# Tuning a minibinder against a DUF1963 protein

The target is a DUF1963 domain-containing protein from Bacillota, and the sequence used here may be just one domain of it. The binder is a helical miniprotein of 93 residues.

Target sequence: MVVGFLDKLLKKENNKQEEYKEEKPAKRIYQRLKKVSEVDYIRFELEEKETHIFDSKVGGAYYVPRDQNLPVNQKTGAPLYLLAQINFEQIPHIKDFPEKGLLQIFISGDDGVYGLDFDNEYSQSGWCLRYLEEVPKLVDESCVYKFQYSEDTELPLEKDTTFLLKDHLDKQVITMNDIHFDEVVDTYLDENLKEVMQDDEVMDELNDLFTLIPCQIGGYPFFTQYDPRQEDNNEVLLFQLDSQDHILWGDSGVGNFFISKEDLKNKDFSHVRYNWDCY

Starting binder: RFRRRRERRRRVREALLEILAREEGLSEAEKFYFFQFMQYAADRYDLSEEEAEEAAEEFLEELNRLLRERSSSSAFFEALAEVKERARERYER

Co-folded model of the target and the binder:
């Protein structure tokens, strides 16, 4: 029966079209973005507990080798606070990041803005990064320090709070917050998908598909404001910490650090962009 | 189109920084928090550069007025919260 054969073919093609039409536009956009932008990163789950001096962690005691000065705000002389440290020997390797050593991130608690330099995002005067190429095998207790709080201390962490960073190797998709998002859309999405992106409801739904990660190295940044980077920059996300239980960047904001791929590969943490924002 | 949007954002940012550079009544930290608010508001309410400049000057003037009426250690953030609410009232209607 020739008629029955044609009916079956048309029904199969119609079912295929109905299936595509039933998939939400936001999901179609997300899947395309995933295919072209997915990268490896480390997401951290924070666990409030006692930590070792060389653990990957947020807050807590910190190590300063004998041949180094204590980290201080260069404008005020006040001690800096250990925001976070990453022990690269404790975590999976991701491209361009160190395979060993200890990265320490220090911020100010005495200036109301956690060490930000409003005029120069790279100026490590009220904050600094230190990198120990070798994690000491023995702890010299004379090199162990704890931050000394005063009544005027203002920090994004609650007093005397420490979190162990529990690592998870994962993959992340570019978000609408990344400076390169528009370029990725223009380069890789077809005109049909670009047309549906003009619908505000679709874009709101797309935004809900992106993953909010409280703490990470690598991957794509999150902001309550805008990406502070220029379109032609080659900086990658070095470290990010979002507001969460016991952690508050102003009005529920997020802090981030960016480094060029070249400097990261060379383990040169002297030219890092520090940003934090809030609502 | 995307380039026009980015150019507007850049001009708004520059205008806000110029206004705050002239401000004498706020600390650098207070200027930072006001800047965060205005930058967020300009984007959320789709303000042009000119609209953002006018709003920033009006809200900064209102913020300073509210601060003169208050003497508590929380005065800045209380005043900023009121300015945020007035922005919401102006632009969400």

The site consists mostly of target loops, with a hydrophobic patch (Val113, Leu116, Phe118, Trp276), a stretch around Gln225 and Tyr226, and the acidic Asp182 and Asp251. The binder meets it with its first, second and fourth helices.

All structures and effects on binding here are computed, not measured. Each step mutates the incumbent, the best design so far, and is compared with it.

## Step 1: Phe2 to Arg, Gly25 to Asp, Phe32 to Arg

The binder's Phe2 and Gly25 have no steady target contacts, while its Phe32 rests on all four residues of the hydrophobic patch. Under these mutations, predicted binding is worse.

The binder adopts a different pose. Arg2 pairs with the target's Asp182, Asp25 makes no lasting contact, and Arg32 pairs with Glu121 but sits near the like-charged Arg273. A charge probably suits the patch poorly, though the mutations' effects cannot be separated.

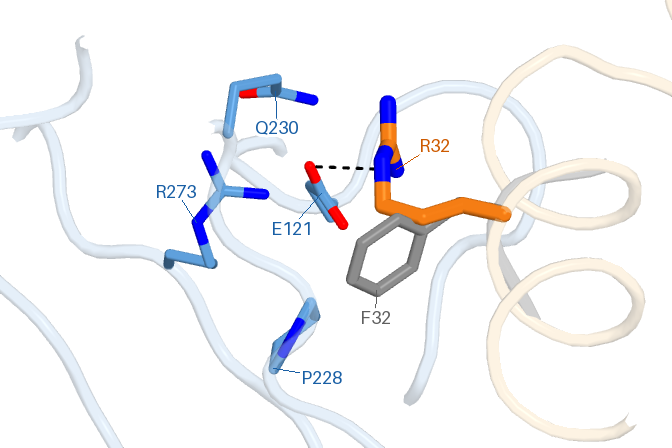
Phe32 to Arg near target Glu121, Pro228 and Arg273, with the old binder laid onto the new pose (old side chain gray, new orange, target residues blue). Only one of the repeated predictions is pictured each time, with dashes for its possible hydrogen bonds; some don't hold up in repeat predictions, and the text doesn't count them.

## Step 2: Ala29 to Arg, Phe32 to Leu, Gln39 to Arg

The binder's Ala29 grazes the target's Asp111 and Val113, Phe32 covers the patch, and Gln39 leans on Tyr226. Judged against the incumbent, this variant's modelled hold is far looser.

No reliable pose emerges. Added bulk at 29 or a smaller side chain at 32 might contribute, but neither is tested alone here.

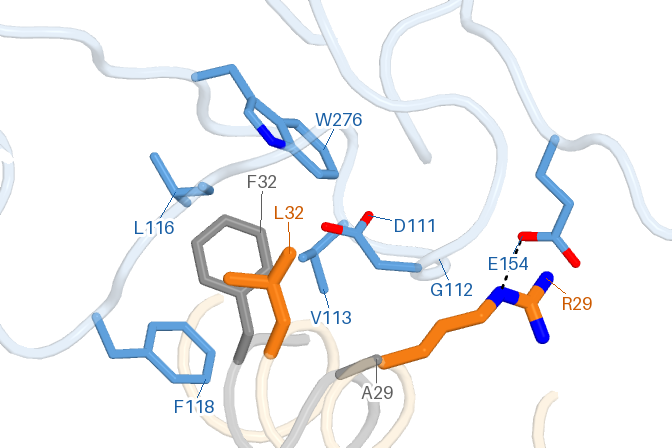
Phe32 to Leu and Ala29 to Arg, with target Asp111, Val113, Phe118 and Trp276.

## Step 3: Tyr33 to Asn

The binder's Tyr33 lies against the target's Trp276 and hydrogen bonds to the Gly112 backbone. There is reason to expect that this mutation makes binding much weaker.

Asn33 keeps neither contact, and the binder's Gln36 loses its hydrogen bond to the target's Cys278 backbone. Asparagine is probably too short and polar to replace the ring.

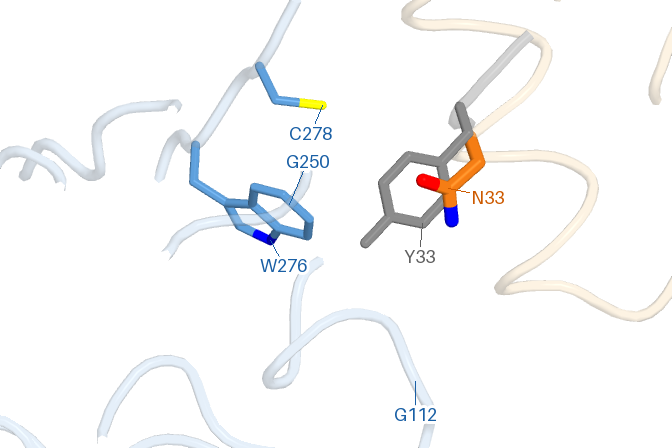
Tyr33 to Asn, with target Gly112, Gly250, Trp276 and Cys278.

## Step 4: Phe32 to Lys, Tyr40 to Arg, Asp43 to Glu

Alongside Phe32 on the patch, the binder's Tyr40 packs against the target's Tyr279 and has a backbone hydrogen bond to Gln225. Asp43 has no steady partner. With these mutations, computed binding is much worse.

The binder finds no convincing placement. Trading two interface rings for positive charges is a plausible cause, with each mutation's share unknown.

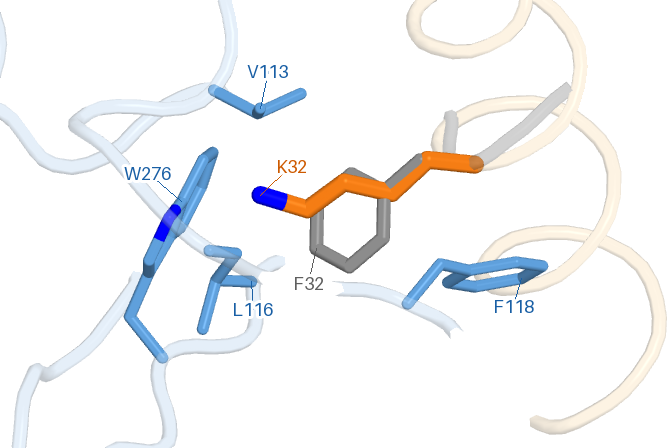
Phe32 to Lys laid onto the earlier pose, with target Val113, Leu116, Phe118 and Trp276.

## Step 5: Phe32 to Met

This time the binder's Phe32 changes alone, keeping a hydrophobic side chain on the patch. Against the incumbent, the variant's predicted hold is looser.

Met32 still touches the target's Val113, Phe118 and Trp276 but misses Leu116. The binder's Gln36 gains a hydrogen bond to the Trp276 backbone. A broad, rigid ring seems to cover the patch better than a flexible chain.

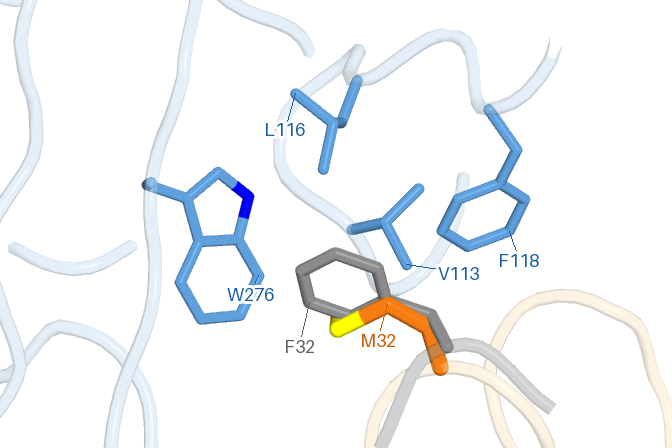
Phe32 to Met, with target Val113, Leu116, Phe118 and Trp276.

## Step 6: Arg1 to Ile

The binder's first residue only brushes the target's Gln198. The mutation is expected to make binding neither appreciably stronger nor weaker.

Ile1 has no steady contact, while neighboring Phe2 settles against the target's Phe181. The tip of the chain apparently contributes little, and the starting design remains the incumbent.

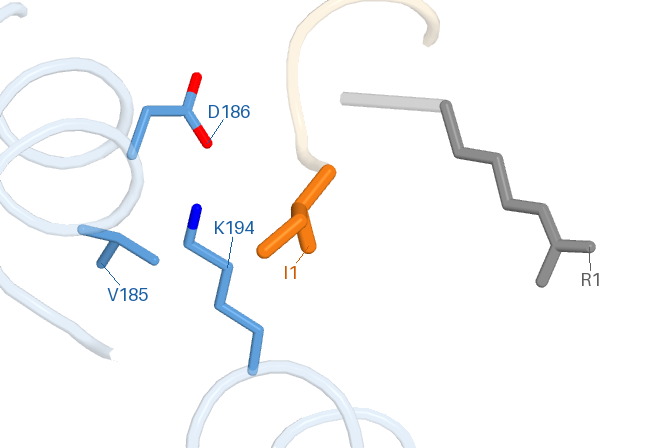
Arg1 to Ile, with the old binder laid onto the new pose, and target Val185, Asp186 and Lys194.

## Step 7: Phe35 to Leu

The binder's Phe35 rests against the target's Phe118. Under this mutation, predicted binding is better, and Leu35 is carried forward.

Leu35 itself has no steady target contact. Elsewhere, the binder's Arg3 gains a backbone hydrogen bond to Asp182 and Arg6 packs against Ile179, while Tyr33 loses its bond to Gly112. The smaller side chain may let the binder reseat, but the contacts offer no clear explanation.

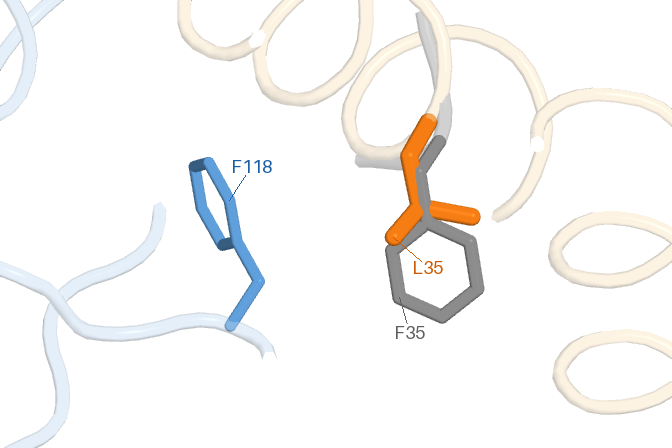
Phe35 to Leu, with target Phe118.

## Step 8: Arg6 to Phe

The binder's Arg6 forms a salt bridge with the target's Asp182, hydrogen bonds to the Met176 and Asp178 backbones, and touches Ile179. Compared with the incumbent, the variant's modelled grip is looser.

Phe6 keeps only the Ile179 contact, and the binder's Phe2 leaves Met203. This acidic corner likely needs arginine's charge and hydrogen bond donors.

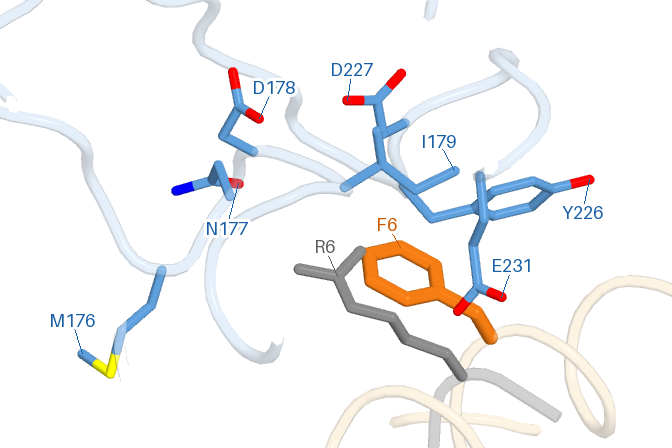
Arg6 to Phe, with target Met176, Asp178, Ile179 and Tyr226.

## Step 9: Gln36 to Lys

The binder's Gln36 packs against the target's Asp277 and Cys278, hydrogen bonds to the Cys278 backbone, and uses its own backbone to bond to Gln225. There is reason to expect much weaker binding from this mutation.

Lys36 retains Gln225 and Asp277 but loses Cys278, although the binder's Tyr33 regains its bond to Gly112. A neutral amide, able to both donate and accept hydrogen bonds, probably matches this backbone better.

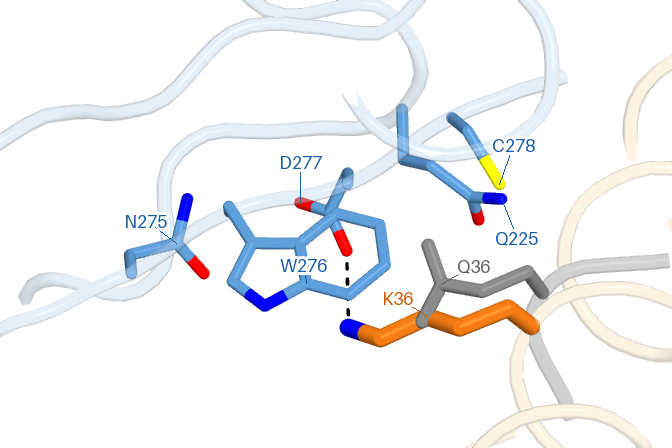
Gln36 to Lys, with target Gln225, Asp277 and Cys278.

## Step 10: Lys84 to Tyr

From the binder's fourth helix, Lys84 forms a salt bridge with the target's Asp251 and hydrogen bonds to the Tyr279 backbone. With tyrosine here, computed binding is far worse.

Tyr84 holds neither partner, the likely source of the loss. The binder's Arg13 gains a hydrogen bond to Tyr226, but its Glu28 comes close to the like-charged Asp119.

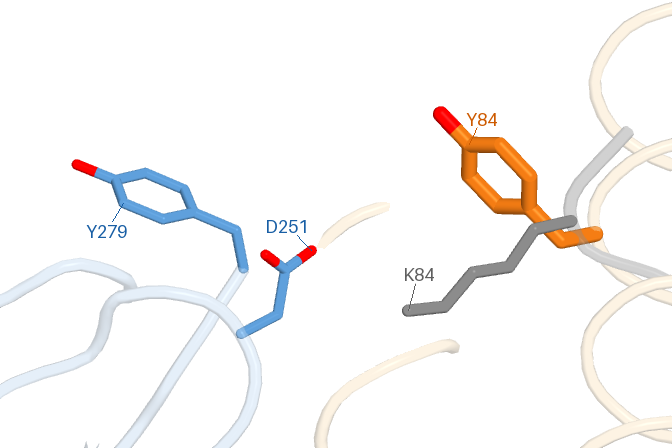
Lys84 to Tyr, with target Asp251 and Tyr279.

## Step 11: Glu28 to Asp, Gln36 to Asn, Ser72 to Gly

The binder's Glu28 touches the target's Phe118, Gln36 engages Gln225, Asp277 and Cys278, and Ser72 has no steady contact. Judged against the incumbent, the variant's predicted hold is firmer, so all three mutations are kept.

Asp28 stays on Phe118, and Gly72 has no partner. Asn36 preserves both hydrogen bonds and packs against Gln225 instead of Asp277. The binder's Arg3 gains a salt bridge to Asp182 and Arg9 bonds to the Gln225 backbone, while Gln39 loses a bond to Tyr226. The shorter amide may fit more snugly, but no single mutation can take the credit.

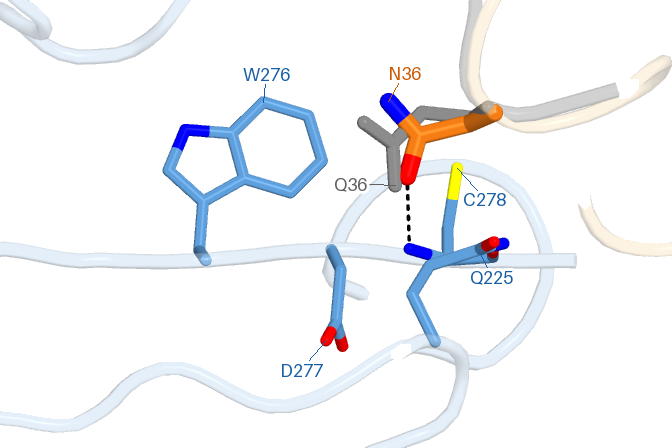
Gln36 to Asn, with target Gln225, Asp277 and Cys278.

## Step 12: Asp28 to Arg, Tyr33 to Glu, Asn36 to Asp

The binder's Asp28 touches the target's Phe118, Tyr33 contacts Gly112 and Trp276, and Asn36 bonds to Gln225 and Cys278. These mutations are expected to make binding far weaker.

No dependable pose is found. Losing the ring at 33 fits step 3, and new acids may sit badly on an already acidic target, but the causes remain entangled.

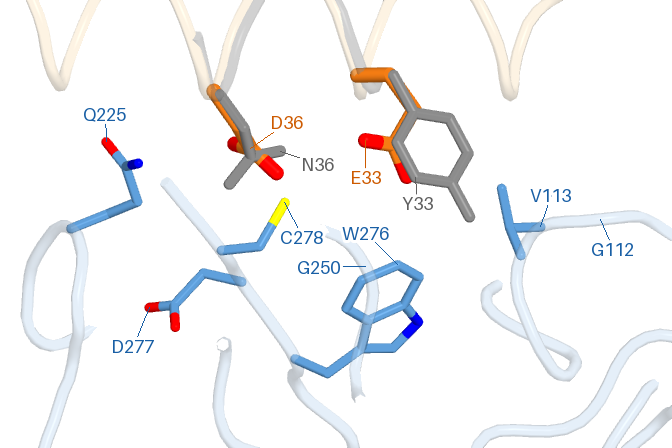
Asn36 to Asp and Tyr33 to Glu laid onto the earlier pose, with target Gly112, Gln225, Trp276 and Cys278.

## Step 13: Ala29 to Tyr

The binder's Ala29 lightly touches the target's Asp111, Val113 and Phe118. Under this mutation, modelled binding is much worse.

Tyr29 packs against Gly112 and Val113, so the contacts alone do not explain the drop. There may be too little room for a large side chain, which would also fit the arginine in step 2.

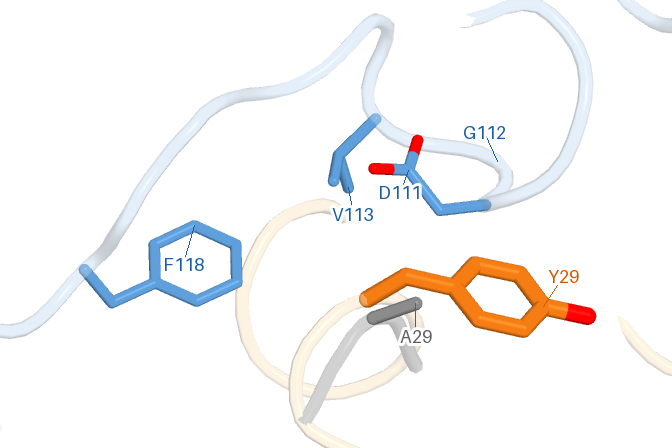
Ala29 to Tyr, with target Asp111, Gly112, Val113 and Phe118.

## Step 14: Arg9 to Tyr

The binder's Arg9 lies against the target's Gln225 and hydrogen bonds to its backbone. Relative to the incumbent, the variant's predicted hold is firmer, and Tyr9 is carried forward.

Tyr9 hydrogen bonds to Gln225 and packs against both it and Tyr226. The binder's Arg6 adds packing on Ile179 and Tyr226, and Arg10 bonds to the Arg229 backbone, though Arg3 loses its salt bridge to Asp182. Tyrosine likely suits this spot by combining a flat surface with a polar tip.

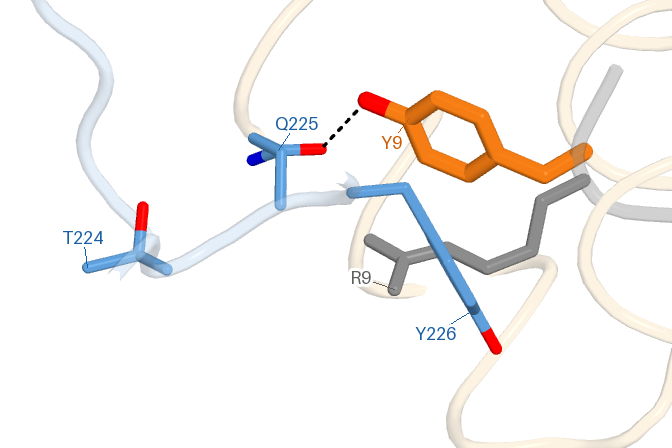
Arg9 to Tyr, with target Thr224, Gln225 and Tyr226.

## Step 15: Lys84 to Asp

This mutation reverses the binder charge that engages the target's Asp251 and Tyr279 backbone. There is reason to expect weaker binding.

Asp84 loses both contacts. The binder's Leu17 and Leu35 gain packing on Phe118, while Tyr33 leaves Gly250 and Cys278. As in step 10, the missing lysine interactions are the simplest explanation.

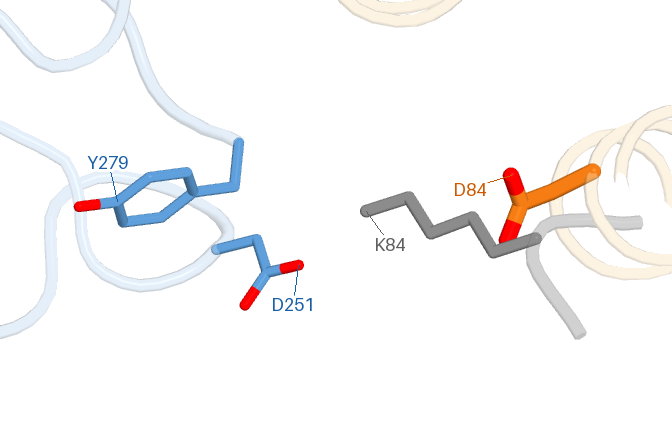
Lys84 to Asp, with target Asp251 and Tyr279.

## What this target wants

The best design comes from step 14 and carries Arg9 to Tyr, Glu28 to Asp, Phe35 to Leu, Gln36 to Asn and Ser72 to Gly. Its predicted binding is far better than the starting design's, and its interface is modelled with confidence.

Final binder: RFRRRRERYRRVREALLEILAREEGLSDAEKFYFLNFMQYAADRYDLSEEEAEEAAEEFLEELNRLLRERSGSSAFFEALAEVKERARERYER

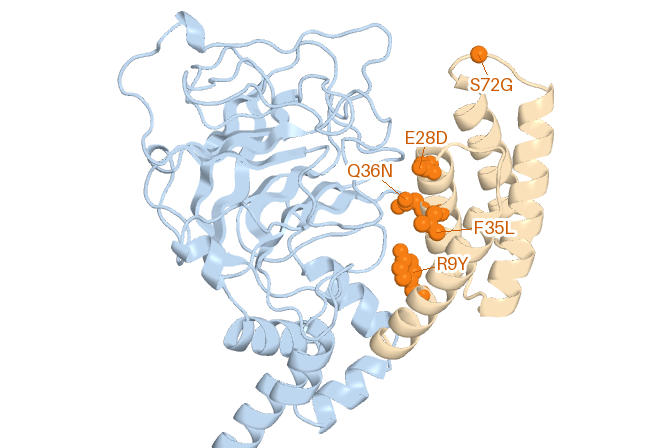
The final complex, with the target pale blue, the binder pale orange and side chains that differ from the start as orange spheres.

The predictions favor aromatic side chains at the center: the binder's Phe32 on the target's hydrophobic patch, Tyr33 against Trp276, and Tyr9 on Gln225 and Tyr226. Tyr40 also packs against the target's Tyr279, though it is never mutated alone. Binder position 36 does best with a neutral amide facing the target's Cys278 backbone, and leucine is preferred to phenylalanine at 35.

They also favor positive charges at the binder's Arg6 and Lys84, paired with the target's Asp182 and Asp251. They argue against removing those charges, adding bulk at binder position 29, or placing charged residues at 32, 33 or 36, although the evidence on charge at 32 and 33 comes only from combined mutations.